The target is GTP cyclohydrolase from Thermoactinomycetaceae.

Target sequence: MFLAILHYLLTAEEVAKHRQAHRDYLDTCYRKKQLIASGPMVPPTGGLILFRVKKREEVEQIIEQDPFFKNGVAEYQVMEFDAVKSDPEFRAMFLDE

Starting nanobody, numbered sequentially along the chain: QVQLQESGGGLVQPGGSLRLSCAASGRTDNTPGMSWFRQAPGKEREFVATARWSGGRTFYADSVQGRFTVSRDNAKNTVYLQMNSLKPEDTAVYYCAILVYDPSGTPSLYWGQGTQVTVSS

Structure prediction before any mutation:
């Protein structure tokens, strides 16, 4: 599985200018079944995106089209992990496709 | 910690070229890449370009696409911004930035001091 960790490079005011475009973009990604979950950190110094796609190349392509990436709002760190344990319903829905 | 030093700025005519350097010192091993920003007087800081280490990919703001190129010299721990076909609108202080993670995964954001680029006839 892939997780992106986003950290803001810009001020909260500058981030806010791009927030709606970022959310609209993620809505398109959800419609394509590319994402599992996403949201801001608490406190909101960045965000997290949990991917449904199984290839790093697809993850990178999704990130590169994100308005937050394209406008230098956030830096993205992509982490891969092996989900050796999971909720059975989660696994059936997202992992054992 | 990490220190970034930009260089290569100066005065150039419209249509001219400059190459900026960003030299990094300290521990930069755990970073996704490096970014260039610029700030003109009275304006907000603006994204210019980024280089991601994963896959060696580069990305540019629309305003500089096709004119600017980011490159890396791993042996010198230095990133370059090649700026061609310069316009008066490119006049700004140029900054490099890097996000570096410690072993616990905690990020720290570092900015250079900036280098002035002036494009005028």
């Amino acid at each position: 599985m892939f997780l992106a960790i986003l950290h803001y490079l810009l001020t909260a005011e500058e981030v806010a200018k791009h927030r709606q475009a970022h959310r609209d973009y993620l809505d398109t990604c959800y419609r394509k079944k590319q994402l599992i979950a996403s949201g801001p950190m608490v406190p909101p110094t960045g965000g997290l995106i949990l991917f449904r796609v199984k290839k790093r190349e697809e993850v990178e392509q999704i990130i590169e089209q994100d308005p937050f990436f394209k406008n230098g709002v956030a830096e993205y760190q992509v982490m891969e992990f092996d989900a050796v344990k999971s909720d059975p319903e989660f696994r059936a829905m997202f992992l054992d496709e | 910690q990490v220190q970034l030093q930009e260089s290569g700025g100066g005065l150039v005519q419209p249509g001219g070229s400059l190459r900026l350097s960003c030299a990094a010192s300290g521990r930069t091993d755990n970073t996704p890449g490096m970014s260039w920003f610029r700030q003109a007087p009275g304006k907000e800081r603006e994204f210019v370009a980024t280089a991601r280490w994963s896959g060696g990919r580069t990305f540019y703001a629309d305003s500089v696409q096709g004119r600017f190129t980011v490159s890396r010299d791993n042996a010198k721990n230095t990133v370059y911004l090649q700026m061609n076909s310069l316009k008066p609108e490119d006049t700004a202080v140029y900054y490099c930035a890097i996000l570096v993670y410690d072993p616990s995964g905690t990020p720290s954001l570092y900015w250079g001091q900036g280098t002035q680029v002036t494009v005028s006839s």

All structures and effects on binding here were computed rather than measured, and are presumably reasonable guesses.

## Design 1: P32T

The predicted effect of P32T, in CDR1, was positive. The proline had rested against target E75, Y76 and Q77, whereas threonine hydrogen-bonded to E75, as did the backbone of the binder's G33. Removing the proline ring may have let the loop settle differently. Elsewhere, binder R45 gained a salt bridge to target E14, while binder R52 lost its bridge to E75 and T50 eased off target F69. This design became the template.

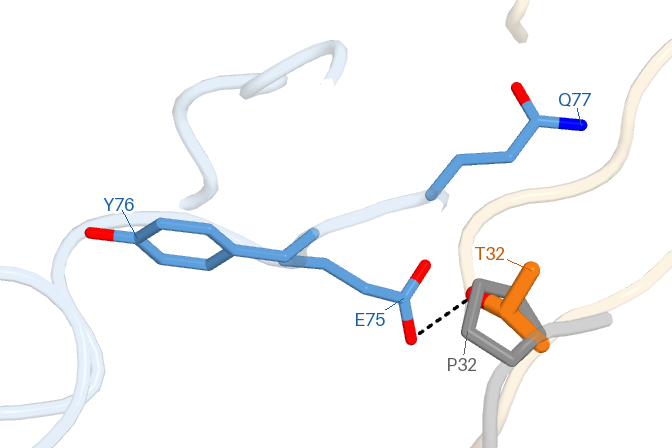
P32T beside target E75, Y76 and Q77, with the old side chain gray, the new one orange and target residues blue. Dashes in these pictures mark polar contacts in a single prediction; the text counts only contacts that most of the models share.

## Design 2: G33H, R57Q, L99S

G33H, R57Q and L99S, one in each CDR, had a strongly negative predicted effect, and the nanobody could no longer be placed reliably. In the template, G33 had bonded to target E75, R57 had paired with target E64, and L99 had covered target H7 and E75. Added bulk, lost charge or lost hydrophobic surface could each have been responsible.

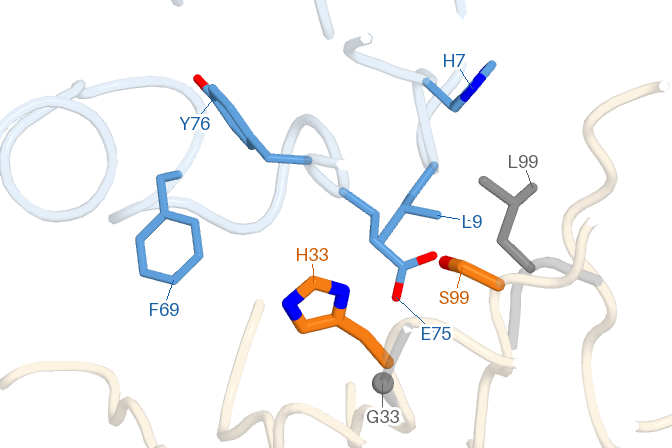
L99S and G33H laid onto the template's pose, near target H7, L9, F69, E75 and Y76.

## Design 3: G33P, L99I, P107L

Combining G33P in CDR1 with L99I and P107L in CDR3 gave a large negative predicted effect, with no dependable binding mode. Proline has no amide hydrogen to donate, so it probably could not keep G33's backbone bond to target E75. The other edits altered two side chains lying against target H7, however, so the cause stayed unresolved.

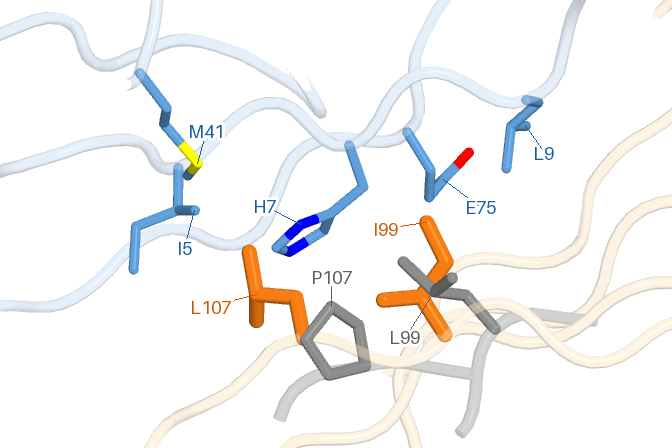
L99I and P107L with target I5, H7, L9, M41 and E75.

## Design 4: F59L

For F59L alone, in CDR2, the prediction was strongly negative. The phenylalanine had lain against target E64 and F69, and with leucine the complex became uncertain. Hydrophobicity by itself seemed insufficient here; the reach and flat face of the ring probably mattered.

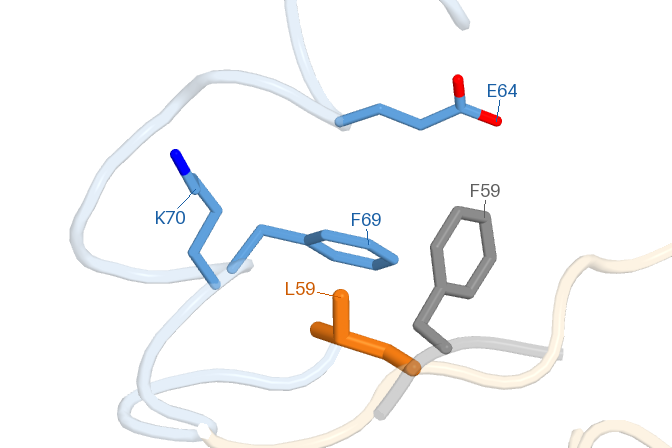
F59L next to target E64, F69 and K70.

## Design 5: L109I

L109I, in CDR3, had a large negative predicted effect. The leucine had contacted target L9, and its isomer left no trustworthy arrangement of the two chains. Isoleucine branches closer to the backbone, which may have spoiled either that fit or the conformation of the loop.

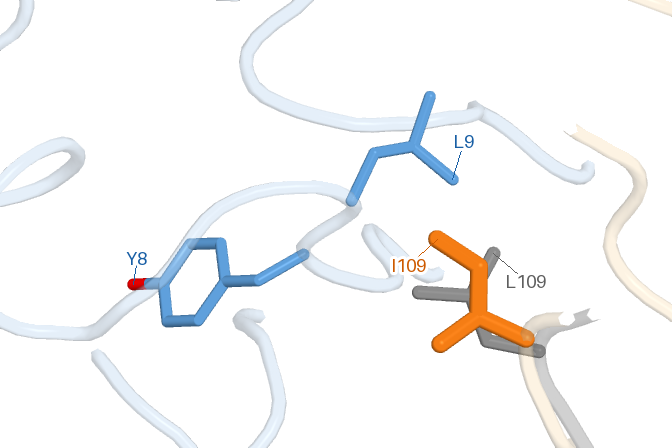
L109I beside target Y8 and L9.

## Design 6: R52N, L99V, P107V

R52N in CDR2 came with L99V and P107V in CDR3, and the predicted effect was sharply negative, leaving the docking undefined. R52 had formed a salt bridge with target E60, leaned on F69 and hydrogen-bonded to the backbone of Y76. A short, neutral asparagine could hardly do all three, though the valines may also have disturbed the packing around target H7.

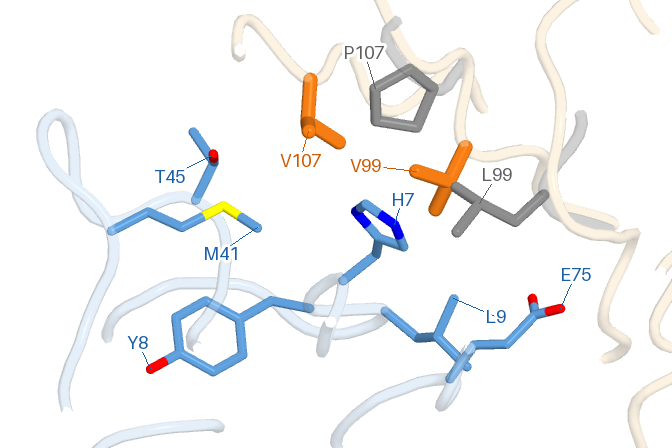
L99V and P107V among target residues including H7, L9 and E75.

## Design 7: D29F, T32L, T106S

D29F and T32L in CDR1, with T106S in CDR3, had a strongly positive predicted effect. L32 traded threonine's hydrogen bond for packing against target E75 and Q77, and the backbone bond from binder G33 disappeared too. Positions 29 and 106 made no consistent target contact before or after.

Glutamate and glutamine have methylene groups on which a leucine can rest, so T32L was a plausible source of the gain, although it was never tested alone. All three edits entered the template.

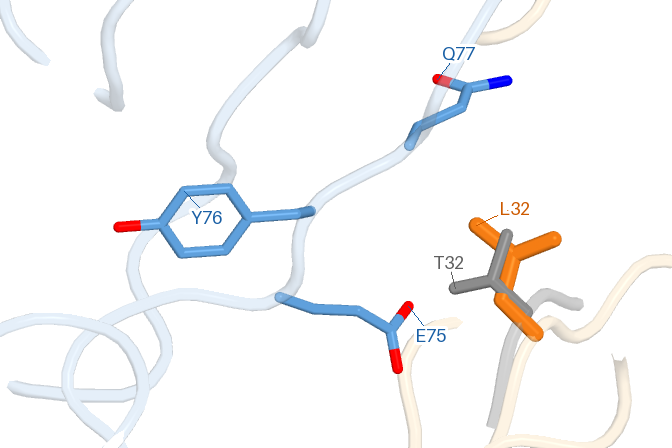
T32L with target E75, Y76 and Q77.

## Design 8: S35R, P107R, L109Y

With S35R in CDR1 and P107R and L109Y in CDR3, the predicted effect was strongly negative. In the template, S35 had only grazed target L9, while P107 and L109 sat against target H7 and L9, respectively. Three larger side chains may have crowded this patch, but there was no credible complex to inspect.

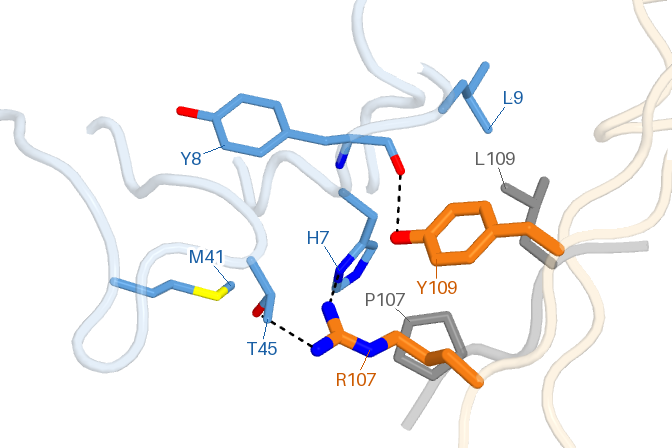
L109Y and P107R near target H7, Y8, L9, M41 and T45.

## Design 9: F59I, L99I, G105D

F59I in CDR2, plus L99I and G105D in CDR3, produced a large negative predicted effect and no settled placement. L99 had contacted target H7, L9 and E75, and G105 had just brushed target Q77. Given design 4, losing the ring against target E64 and F69 was the likeliest cause, without clearing the other edits.

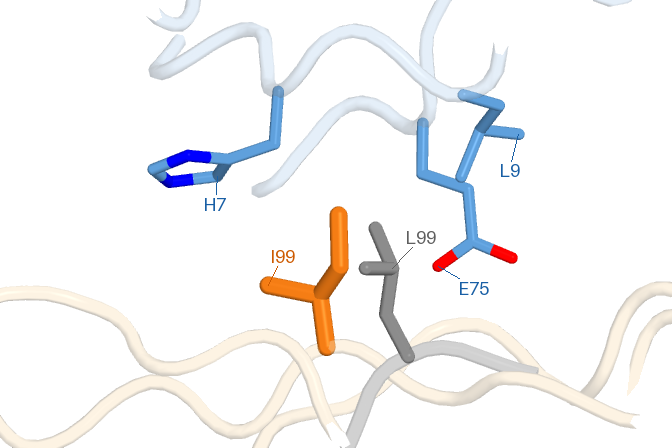
L99I with target H7, L9 and E75.

## Design 10: T50H, L99F, L109V

The prediction for T50H in CDR2 with L99F and L109V in CDR3 was heavily negative, and the nanobody's position became unreliable. T50 had made only marginal contact with target F69, while both leucines had rested on target L9. Valine at 109 repeated the early branching of isoleucine, though extra bulk at 50 or 99 could also have hurt.

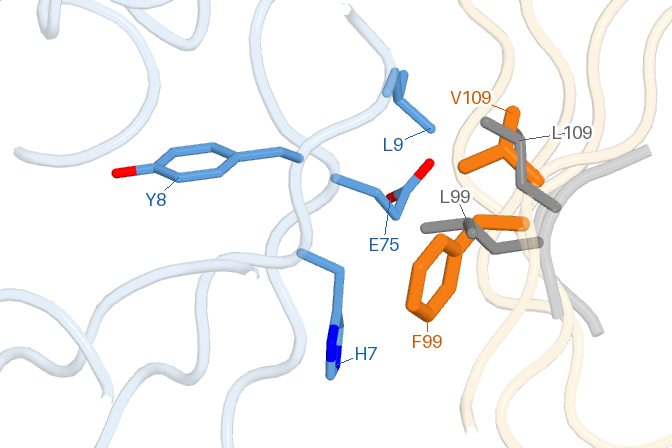
L99F and L109V beside target H7, Y8, L9 and E75.

## Design 11: S104G

S104G, a single CDR3 edit, had a strongly negative predicted effect. Neither residue touched the target consistently, and the only contact change was added packing of binder Y101 against target E75, which did not explain the result. Glycine may have made the loop too flexible, but that was conjecture.

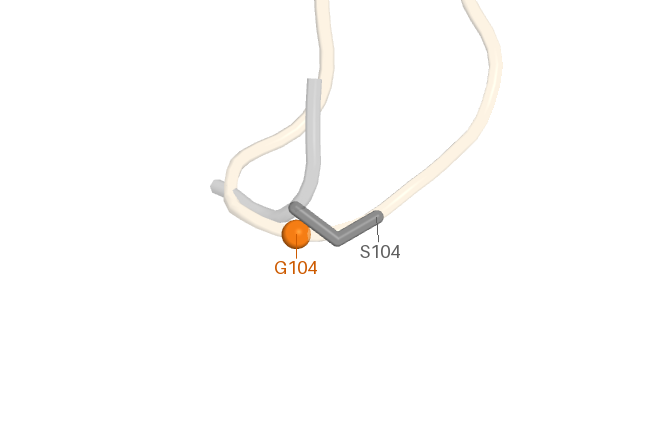
S104G, with no target residue close enough to be drawn.

## Design 12: T50Y, F59W, Y101N

T50Y and F59W in CDR2, together with Y101N in CDR3, were strongly negative in predicted effect, yielding no convincing complex. The first two enlarged side chains that both bordered target F69, perhaps overfilling the space. The third removed a tyrosine that had lain against target H7 and Q77 and hydrogen-bonded to E75.

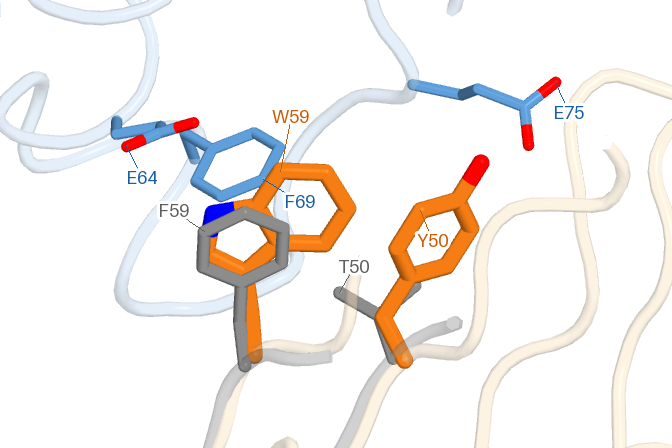
F59W and T50Y laid onto the template's pose, with target E64, F69 and E75.

## Design 13: F29D, T31S, G55N

F29D and T31S in CDR1, with G55N in CDR2, gave a positive predicted effect. Where glycine had made no lasting contact, N55 hydrogen-bonded to target E60, and binder R57 gained a salt bridge to target E57. Positions 29 and 31 still had no regular partner on the target. Better pairing with this acidic helix was a reasonable explanation, though no edit was isolated. This became the template, with the original aspartate back at 29.

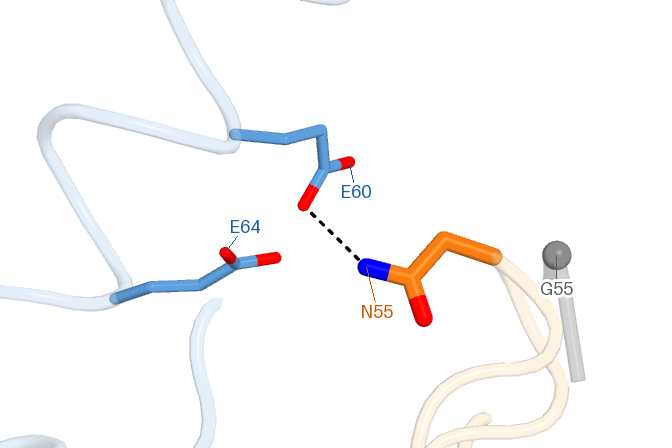
G55N near target E60 and E64.

## Design 14: L99I

On its own, L99I in CDR3 had an essentially neutral predicted effect, and the template kept its leucine. Isoleucine preserved the contacts with target L9 and E75 and added one with H7. This suggested that the accompanying edits had caused the losses in designs 3 and 9, although those used earlier templates.

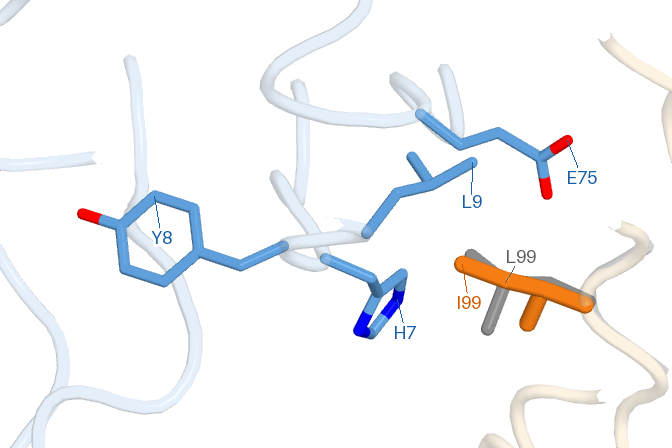
L99I against target H7, Y8, L9 and E75.

## Design 15: Y101R

The predicted effect of Y101R, in CDR3, was negative. Tyrosine had lain against target H7 and hydrogen-bonded to E75. Arginine instead formed a salt bridge with E75 and both touched and hydrogen-bonded to Q77, but gave up H7, and binder N55 lost its bond to target E60. The new polar contacts apparently did not repay those losses, and the edit was dropped.

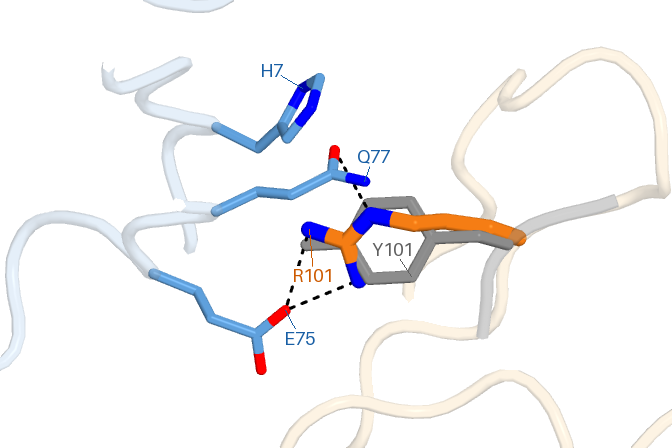
Y101R with target H7, E75 and Q77.

## Design 16: R52L

R52L, in CDR2, had a large negative predicted effect, and no reliable binding geometry remained. Leucine might still have reached target F69, but its side chain could replace neither the salt bridge to E60 nor the bond to the Y76 backbone. In line with design 6, the position seemed to need arginine's length and charged tip.

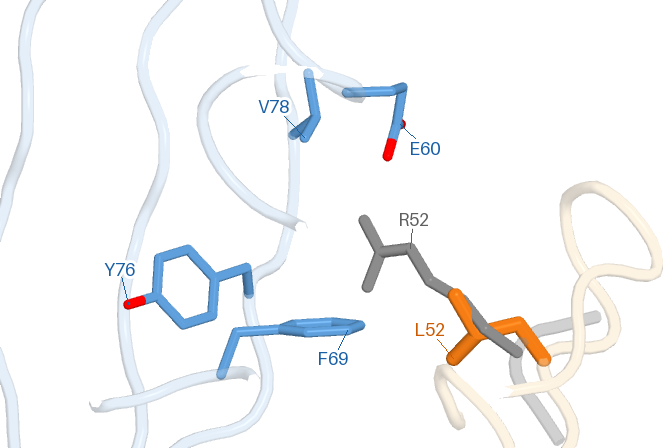
R52L laid onto the template's pose, beside target E60, F69, Y76 and V78.

## The final design

Design 13 was the best overall. It differed from the start by T31S, P32L, G55N and T106S, whose combined predicted effect was strongly positive, and its interface was modelled with confidence.

Final sequence: QVQLQESGGGLVQPGGSLRLSCAASGRTDNSLGMSWFRQAPGKEREFVATARWSNGRTFYADSVQGRFTVSRDNAKNTVYLQMNSLKPEDTAVYYCAILVYDPSGSPSLYWGQGTQVTVSS

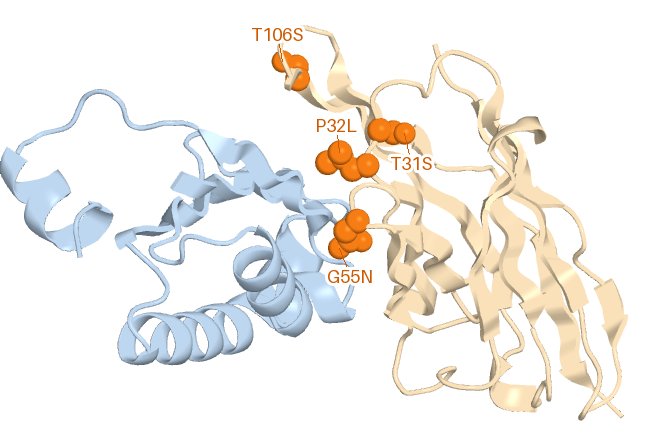
The whole final complex, with the target pale blue, the binder pale orange and side chains that differ from the start as orange spheres.

## What the target wants

The predictions favored positive charges and hydrogen-bond donors facing the target's acidic helix: binder R52 and N55 at E60, and R57 at E57 and E64. Beside them, they preferred phenylalanine at 59 against target E64 and F69.

Along the target's strands and the adjoining loop, they favored well-fitted, mostly nonpolar side chains. These were leucine at 32 against E75 and Q77, leucine or isoleucine at 99 against L9 and E75, tyrosine at 101 and proline at 107 against H7, and leucine at 109 against L9. The preferences for L32, N55, R57 and P107 rested only on combined edits.

The unedited framework carried the rest. Binder F37, F47 and W111 covered target L9, L10 and K70 to G72, while binder E44 and R45 paired with target K17 and E14.

The predictions argued against replacing R52 or F59, branching next to the backbone at 109, putting glycine at 104, trading the ring at 101 for arginine, or enlarging several interface residues at once.